# Recognizing a strand and a helix on a bacterial PAS domain protein

This site, on a PAS domain-containing protein from Halomonadaceae, poses two chemical problems at once. A strand offers backbone hydrogen bonds amid charged side chains, while the neighboring helix mixes greasy patches with polar groups that are costly to bury unpaired. Every structure and binding outcome here comes from computation, not experiment.

Target: MQNRTELRISLDDGAIDIPYKAGESDHGRIYPYQSLVAAPELISRIPEVEEFPELRRALLDINRPNASFETARVLTWRDSEQGYITCCAIGFHFRNRALFAQQGQCMLLAGRMLNEMLFHPLMATQITAPMLEIQRANLIAESCSGWIMDLYLAGHSEESQSAADDELEQRVAWFAAFLHREG

Starting minibinder: SSDDFVDLVKDSFFDPDDDDNPTLTVISSGDDSAVFSLELDGKTLYFVAYLEGDELVVVPDYLIEN

A model of the two together, with the target as the first chain:
């Protein structure tokens, strides 16, 4: 059976700024995204973790002291086109700036991840197949260019929203465990 | 050309500064698609690569089925 899990690498010159460029808005000062590595208490200001306990735990684990990765983005949303679908995107990158700068290192990590997903019962699916996107990125505060990896995960249920949410959380937990093993 | 596409795939995985660069073998190729293998951690991993818009798409291909 063929798995439609995909790796996508953006070939254009565009780059995502890290942290997300924010500034003064009509609603006052926008709190800039801060690394959870330096300030883990700021996780309480990420609304997405309020609904998803495993996402909260994953963000804390990925951003723990002395790990190899850190997160730069997190999004959740829901879709209703085919039953209940709960989606998450997690942007992450290497902490080591030499590795951050190397597309090939991201590609090798992605290859290992896709291989594990292909044979993992929780991750192999036709409806909500994971997608990993690799894009150019800039660490604005450090004037450093490199690559961000965005993992798109989803949960799906024909029966209930809570079952779709639960599947997403299980997949997020798998991802956190995968990155934990990588360092 | 197929040589140009193969070079794109190889350049995506090759890091000239890395002493542990993996072995990538092209099994077949066309102008905008390729089947290749990658030696990683003592395993051989098979992938299909192709272009879609401004993206290179890579899909695991351990089984050739339609």

The binder starts with its fourth strand paired to target residues L7 to L11, while its first helix, loops and sheet meet the target helix. Each round changes the incumbent, the best design so far. Changed positions always belong to the binder.

## Round 1: L to F at position 8, P to L at position 60

L8 rests on target L11, and P60 on target L114 and L118. Predicted affinity following these changes turns out much lower. No reliable pose emerges; either larger side chain may crowd the interface.

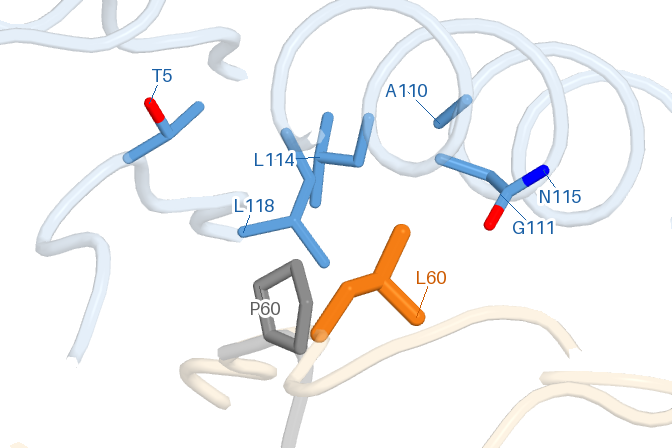
P to L at position 60, overlaid on the earlier pose near target L114 and L118, with the old side chain gray, the new orange and target residues blue. Each close-up shows one of several predicted models, with close polar atoms joined by dashes; some don't hold up in repeat predictions, and the text doesn't count them.

## Round 2: D to E at position 4, S to Q at position 12

D4 has no lasting contact, while S12 lies against target M107. Introduce both changes and what you get is an improvement in predicted binding, and a new incumbent. Q12 keeps M107 and hydrogen-bonds to target Q103. Its longer reach is the likelier cause, since E4 still finds no steady partner.

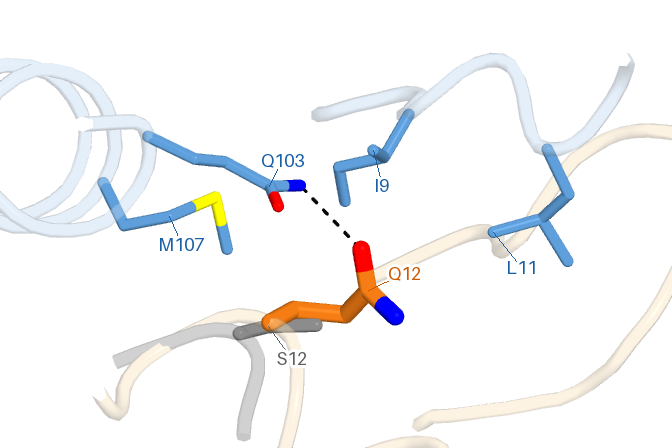
S to Q at position 12, with target Q103 and M107.

## Round 3: F to K at position 13, D to R at position 18, L to Y at position 56

F13 covers target M107, D18 hydrogen-bonds to target Q105, and strand residue L56 contacts target I9 and L11. If we introduce all three, what we see is far looser modelled binding. No pose is dependable. Charge beside methionine or bulk at the strand junction could be responsible.

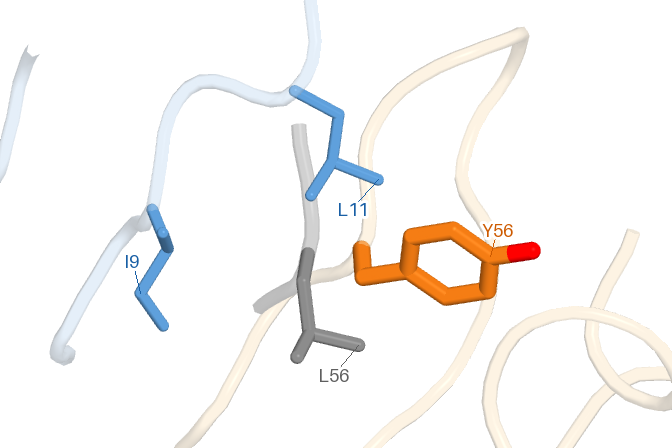
L to Y at position 56, overlaid on the earlier pose beside target I9 and L11.

## Round 4: D to A at position 15, D to S at position 18, Y to P at position 62

D15 grazes target Q102, D18 bonds to target Q105, and Y62 touches target F119. Predicted affinity turns out higher, and all three changes are kept. A15 settles against target G104, Q105 and L108, and binder D17 gains a hydrogen bond to Q102, although S18 and P62 contribute little contact. Shedding charge may let the loop lie closer.

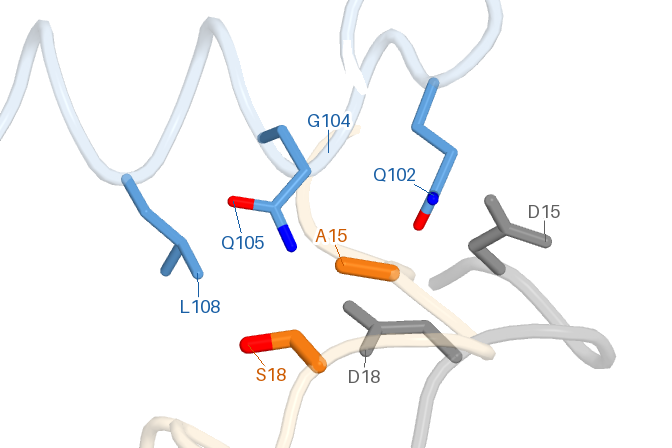
D to A at position 15 and D to S at position 18, with target Q102, G104, Q105 and L108.

## Round 5: V to I at position 58, D to N at position 61

V58 pairs with and packs against target L7; D61 brushes target L118. These changes bring an improvement in computed binding and join the incumbent. I58 also reaches target I9, and binder L45 gains contact with target L114 and N115. N61 has no steady partner, so isoleucine's extra carbon is the more plausible contributor.

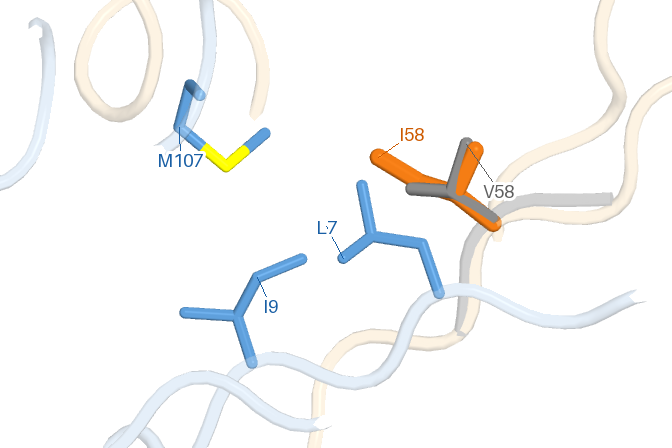
V to I at position 58, with target L7, I9 and M107.

## Round 6: L to I at position 40, L to Q at position 45

L40 spans target L108, G111 and R112; L45 covers target L114 and N115. With both changed, we see far looser predicted binding. I40 retains only G111, Q45 shifts to target F119, and binder D41 loses its salt bridge to R112. The sheet seems to fit the helix less closely.

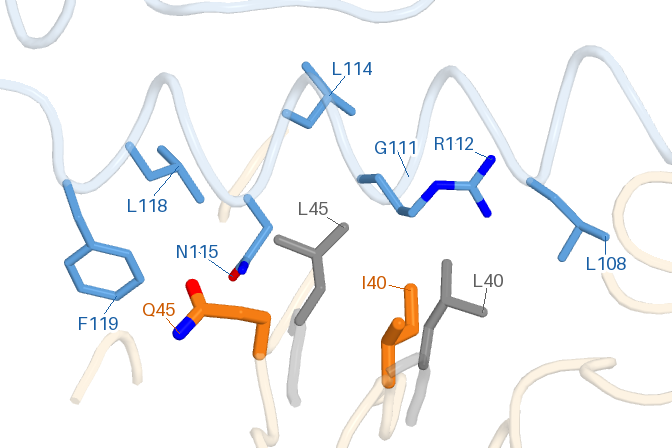
L to I at position 40 and L to Q at position 45, along the target helix from L108 to F119.

## Round 7: L to Y at position 8, F to M at position 14

L8 now only skims target L11, as F14 does target G104. Expected affinity turns out lower. Y8 packs against L11 and M14 remains marginal, but binder I58 loses target I9. The ring may disturb the neighboring strand packing.

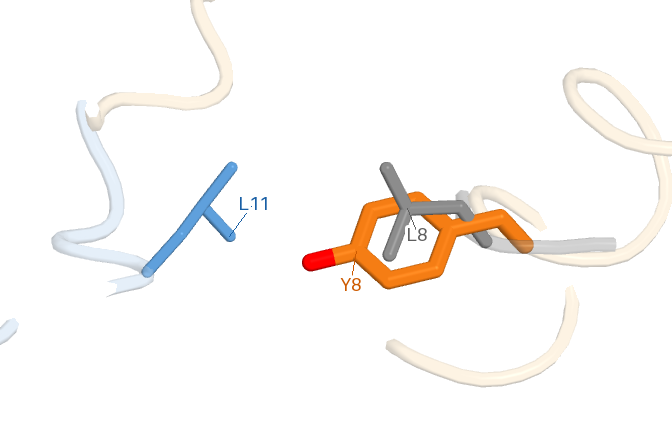
L to Y at position 8, with target L11.

## Round 8: F to E at position 14, L to Q at position 45, E to N at position 65

F14 grazes target G104, L45 covers target L114 and N115, and E65 has no steady partner. Introduce these and you get a decline in predicted binding. Q45 hydrogen-bonds to N115 and N65 touches target L118, but these gains apparently cannot repay losing L114 and the salt bridge to target R112.

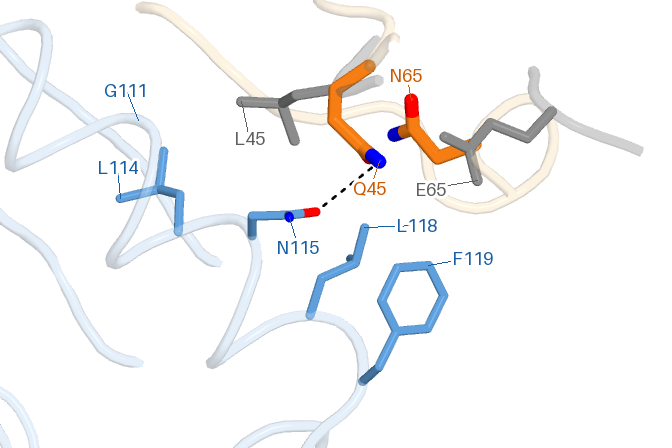
L to Q at position 45 and E to N at position 65, with target L114, N115 and L118.

## Round 9: L to Q at position 45, E to N at position 65

The changes again replace the leucine on target L114 and N115 and the unpartnered E65. We see far looser modelled binding. Q45 bonds to N115, but binder L40 and D41 both release target R112. Round 8 differs only in having E14, which therefore seems to soften the loss.

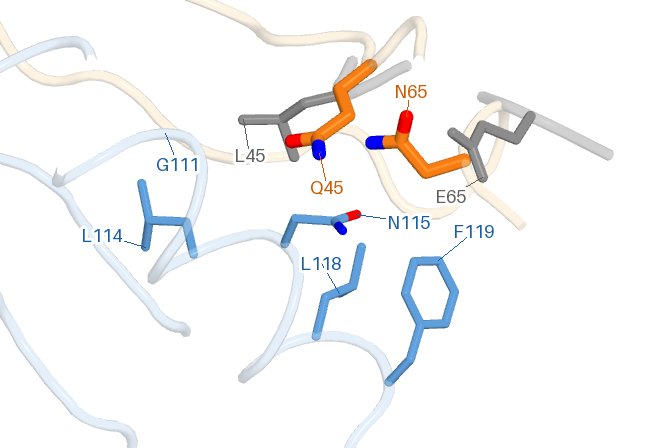
L to Q at position 45 and E to N at position 65, with target N115, L118 and F119.

## Round 10: F to E at position 14, L to Q at position 45

F14 lies at the edge of target G104, and L45 on target L114 and N115. Predicted affinity turns out lower. E14 makes a backbone hydrogen bond to G104, while Q45 touches only N115. Uncovering the greasy L114 probably outweighs the new bond.

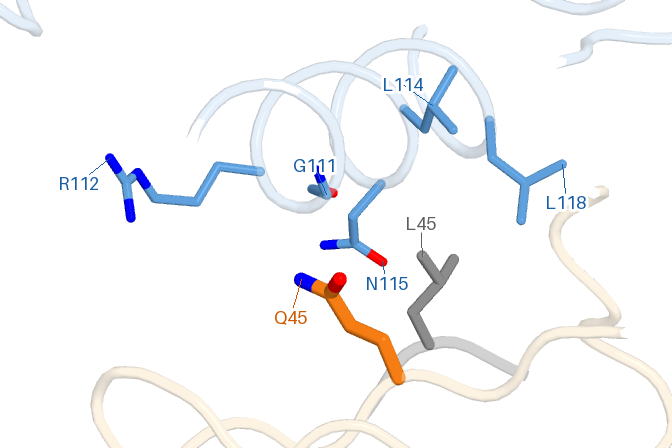
L to Q at position 45, with target L114 and N115.

## Round 11: T to K at position 44, L to Q at position 45, E to N at position 65

T44 brushes target N115, L45 covers it and target L114, and E65 is unpartnered. What you get is a steep decline in computed binding. K44 and N65 hold nothing steadily, and both Q45 and binder P60 miss L114, again suggesting that this patch needs nonpolar cover.

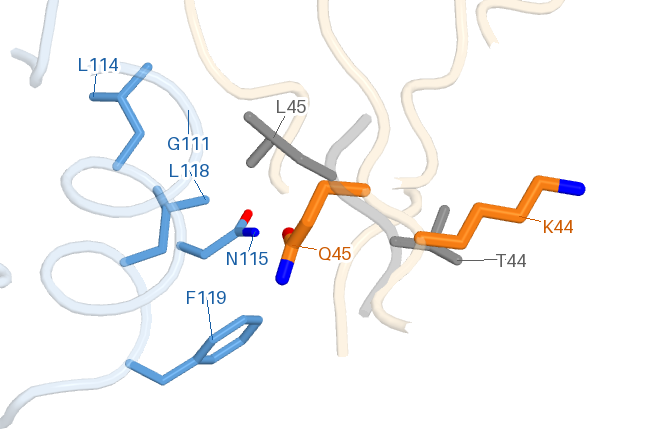
T to K at position 44 and L to Q at position 45, with target L114, N115 and F119.

## Round 12: L to Q at position 45, E to D at position 52

L45 sits on target L114 and N115; E52 forms a salt bridge with target R8. Predicted binding becomes far looser. D52 preserves the bridge, while Q45 loses L114. Glutamine at 45, common to several setbacks, is the likelier culprit, though it is never tested alone.

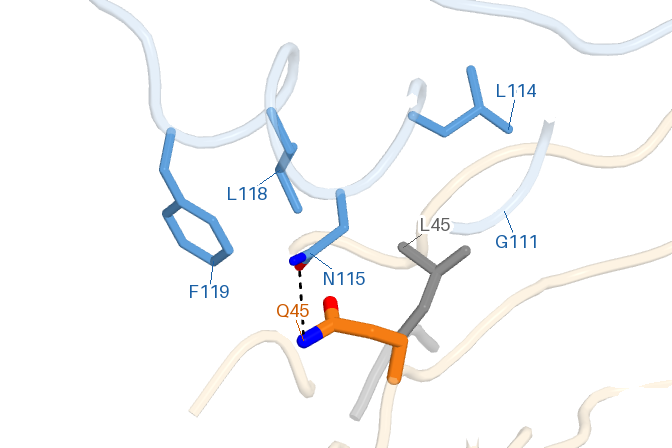
L to Q at position 45, with target G111, L114 and N115.

## Round 13: P to D at position 16, L to Y at position 56, E to L at position 65

P16 touches target Q102, L56 nestles against target I9 and L11, and E65 has no steady contact. Expected affinity turns out much lower, with no trustworthy pose. Round 3 shares Y56 and this result, hinting that the ring is too bulky here.

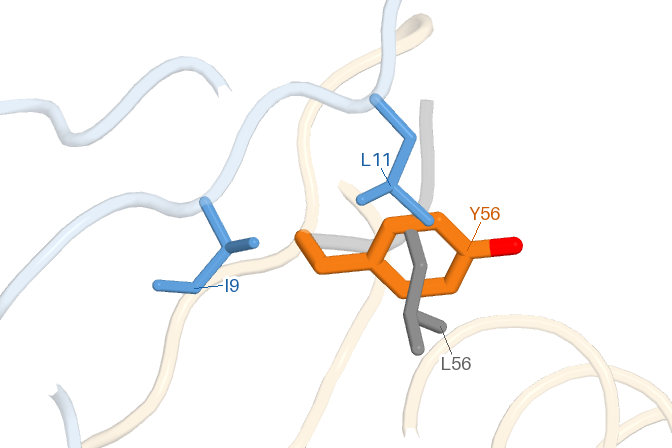
L to Y at position 56, with target I9 and L11.

## Round 14: D to A at position 17, P to A at position 60

D17 hydrogen-bonds to target Q102; P60 contacts target T5, L114 and L118. Introduce the alanines and you get a sharp decline in predicted binding. A17 loses Q102, and A60 trades its packing for a backbone bond to T5. Both side chains are probably too small to replace what is lost.

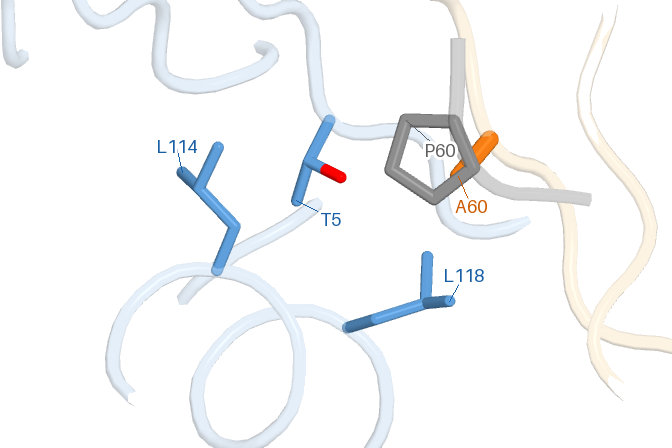
P to A at position 60, with target T5, L114 and L118.

## Round 15: D to L at position 17, D to Y at position 54

D17 bonds to target Q102, while D54 pairs with the backbone of target L11 beside the like-charged target D12. We see far looser modelled binding. Y54 keeps the pairing and removes the like charge, but L17 moves to target L108, and binder A15 and P22 lose helix contacts. The loop may depend on its Q102 anchor.

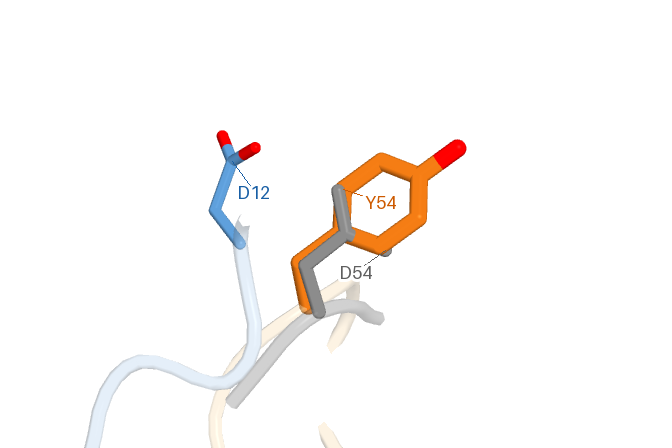
D to Y at position 54, with target D12.

## Round 16: L to Q at position 40, Y to E at position 50, V to L at position 59

L40 spans target L108, G111 and R112, while Y50 hydrogen-bonds to target R4 and V59 packs against it. Predicted affinity turns out much lower. E50 gains a salt bridge to R4 and L59 reaches target E6, but Q40 hardly meets the helix. Lost helix packing plausibly dominates.

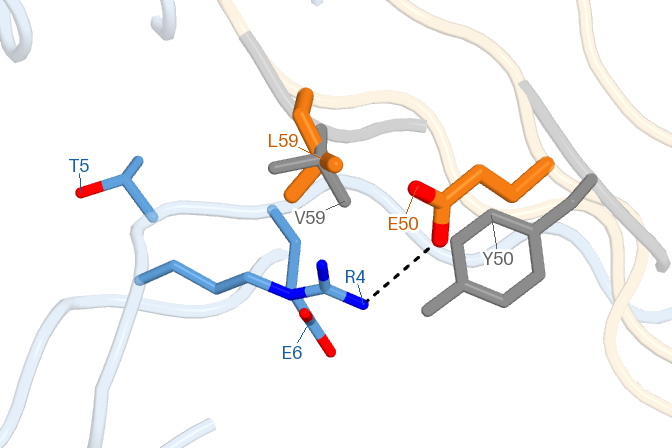
Y to E at position 50 and V to L at position 59, with target R4 and E6.

## Round 17: D to I at position 54, L to A at position 56, P to Q at position 60

D54 and L56 pair with target L11 and I9, and P60 touches target T5, L114 and L118. The result is a steep decline in computed binding, without a credible pose. Shrinking one nonpolar contact and making another polar may undermine the strand.

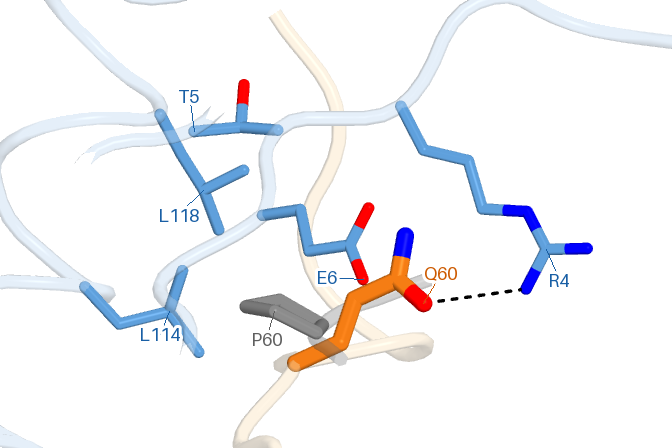
P to Q at position 60, with target T5, L114 and L118.

## Round 18: E to R at position 52, V to L at position 59

E52 forms a salt bridge with target R8; V59 rests on target R4. With both changed, we see far looser predicted binding. R52 bridges to target E6 but sits near the positive R8, and L59 leaves R4 for E6. Repulsion may contribute, although L59 also features in round 16's loss.

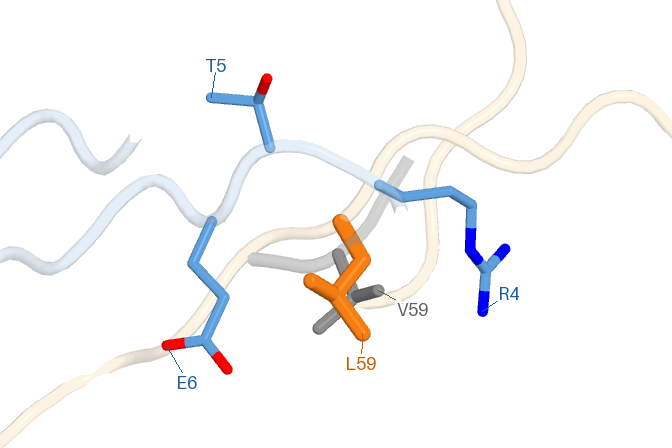
V to L at position 59, with target R4 and E6.

## What the target asks of a binder

The best design is the incumbent from round 5, predicted to bind far better than the start and with a confidently modelled interface. It carries E4, Q12, A15, S18, I58, N61 and P62.

Final minibinder: SSDEFVDLVKDQFFAPDSDDNPTLTVISSGDDSAVFSLELDGKTLYFVAYLEGDELVIVPNPLIEN

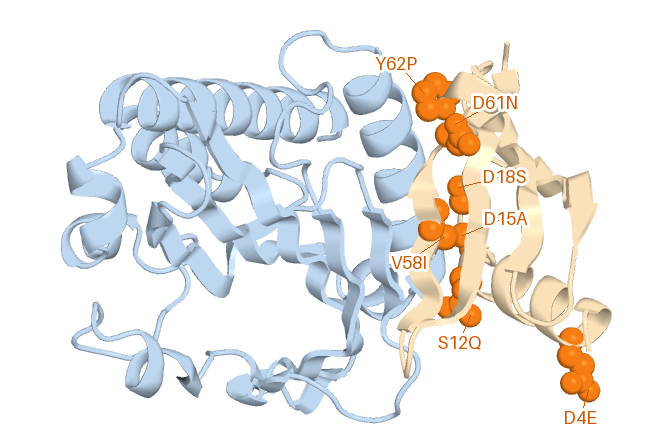
The final complex, with the target pale blue, the binder pale orange and side chains changed from the start as orange spheres.

The predictions favor backbone pairing from binder positions 54, 56 and 58, with aliphatic L56 and I58 covering target L7, I9 and L11. Against the target helix, they favor nonpolar F13, L40, L45 and compact P60, with small A15 close to target G104. Polar partners complete the fit: binder Q12 for target Q103, D17 for Q102, D20 and D41 for R112, and acids at 52 and 55 for R8.

Because changes come in groups, individual preferences remain inferences. The predictions argue against aromatic rings at 8 and 56, glutamine at 40 or 45, a positive charge at 52, and replacing D17, V59 or P60. In these models, an added hydrogen bond or salt bridge does not make up for lost nonpolar packing on the helix.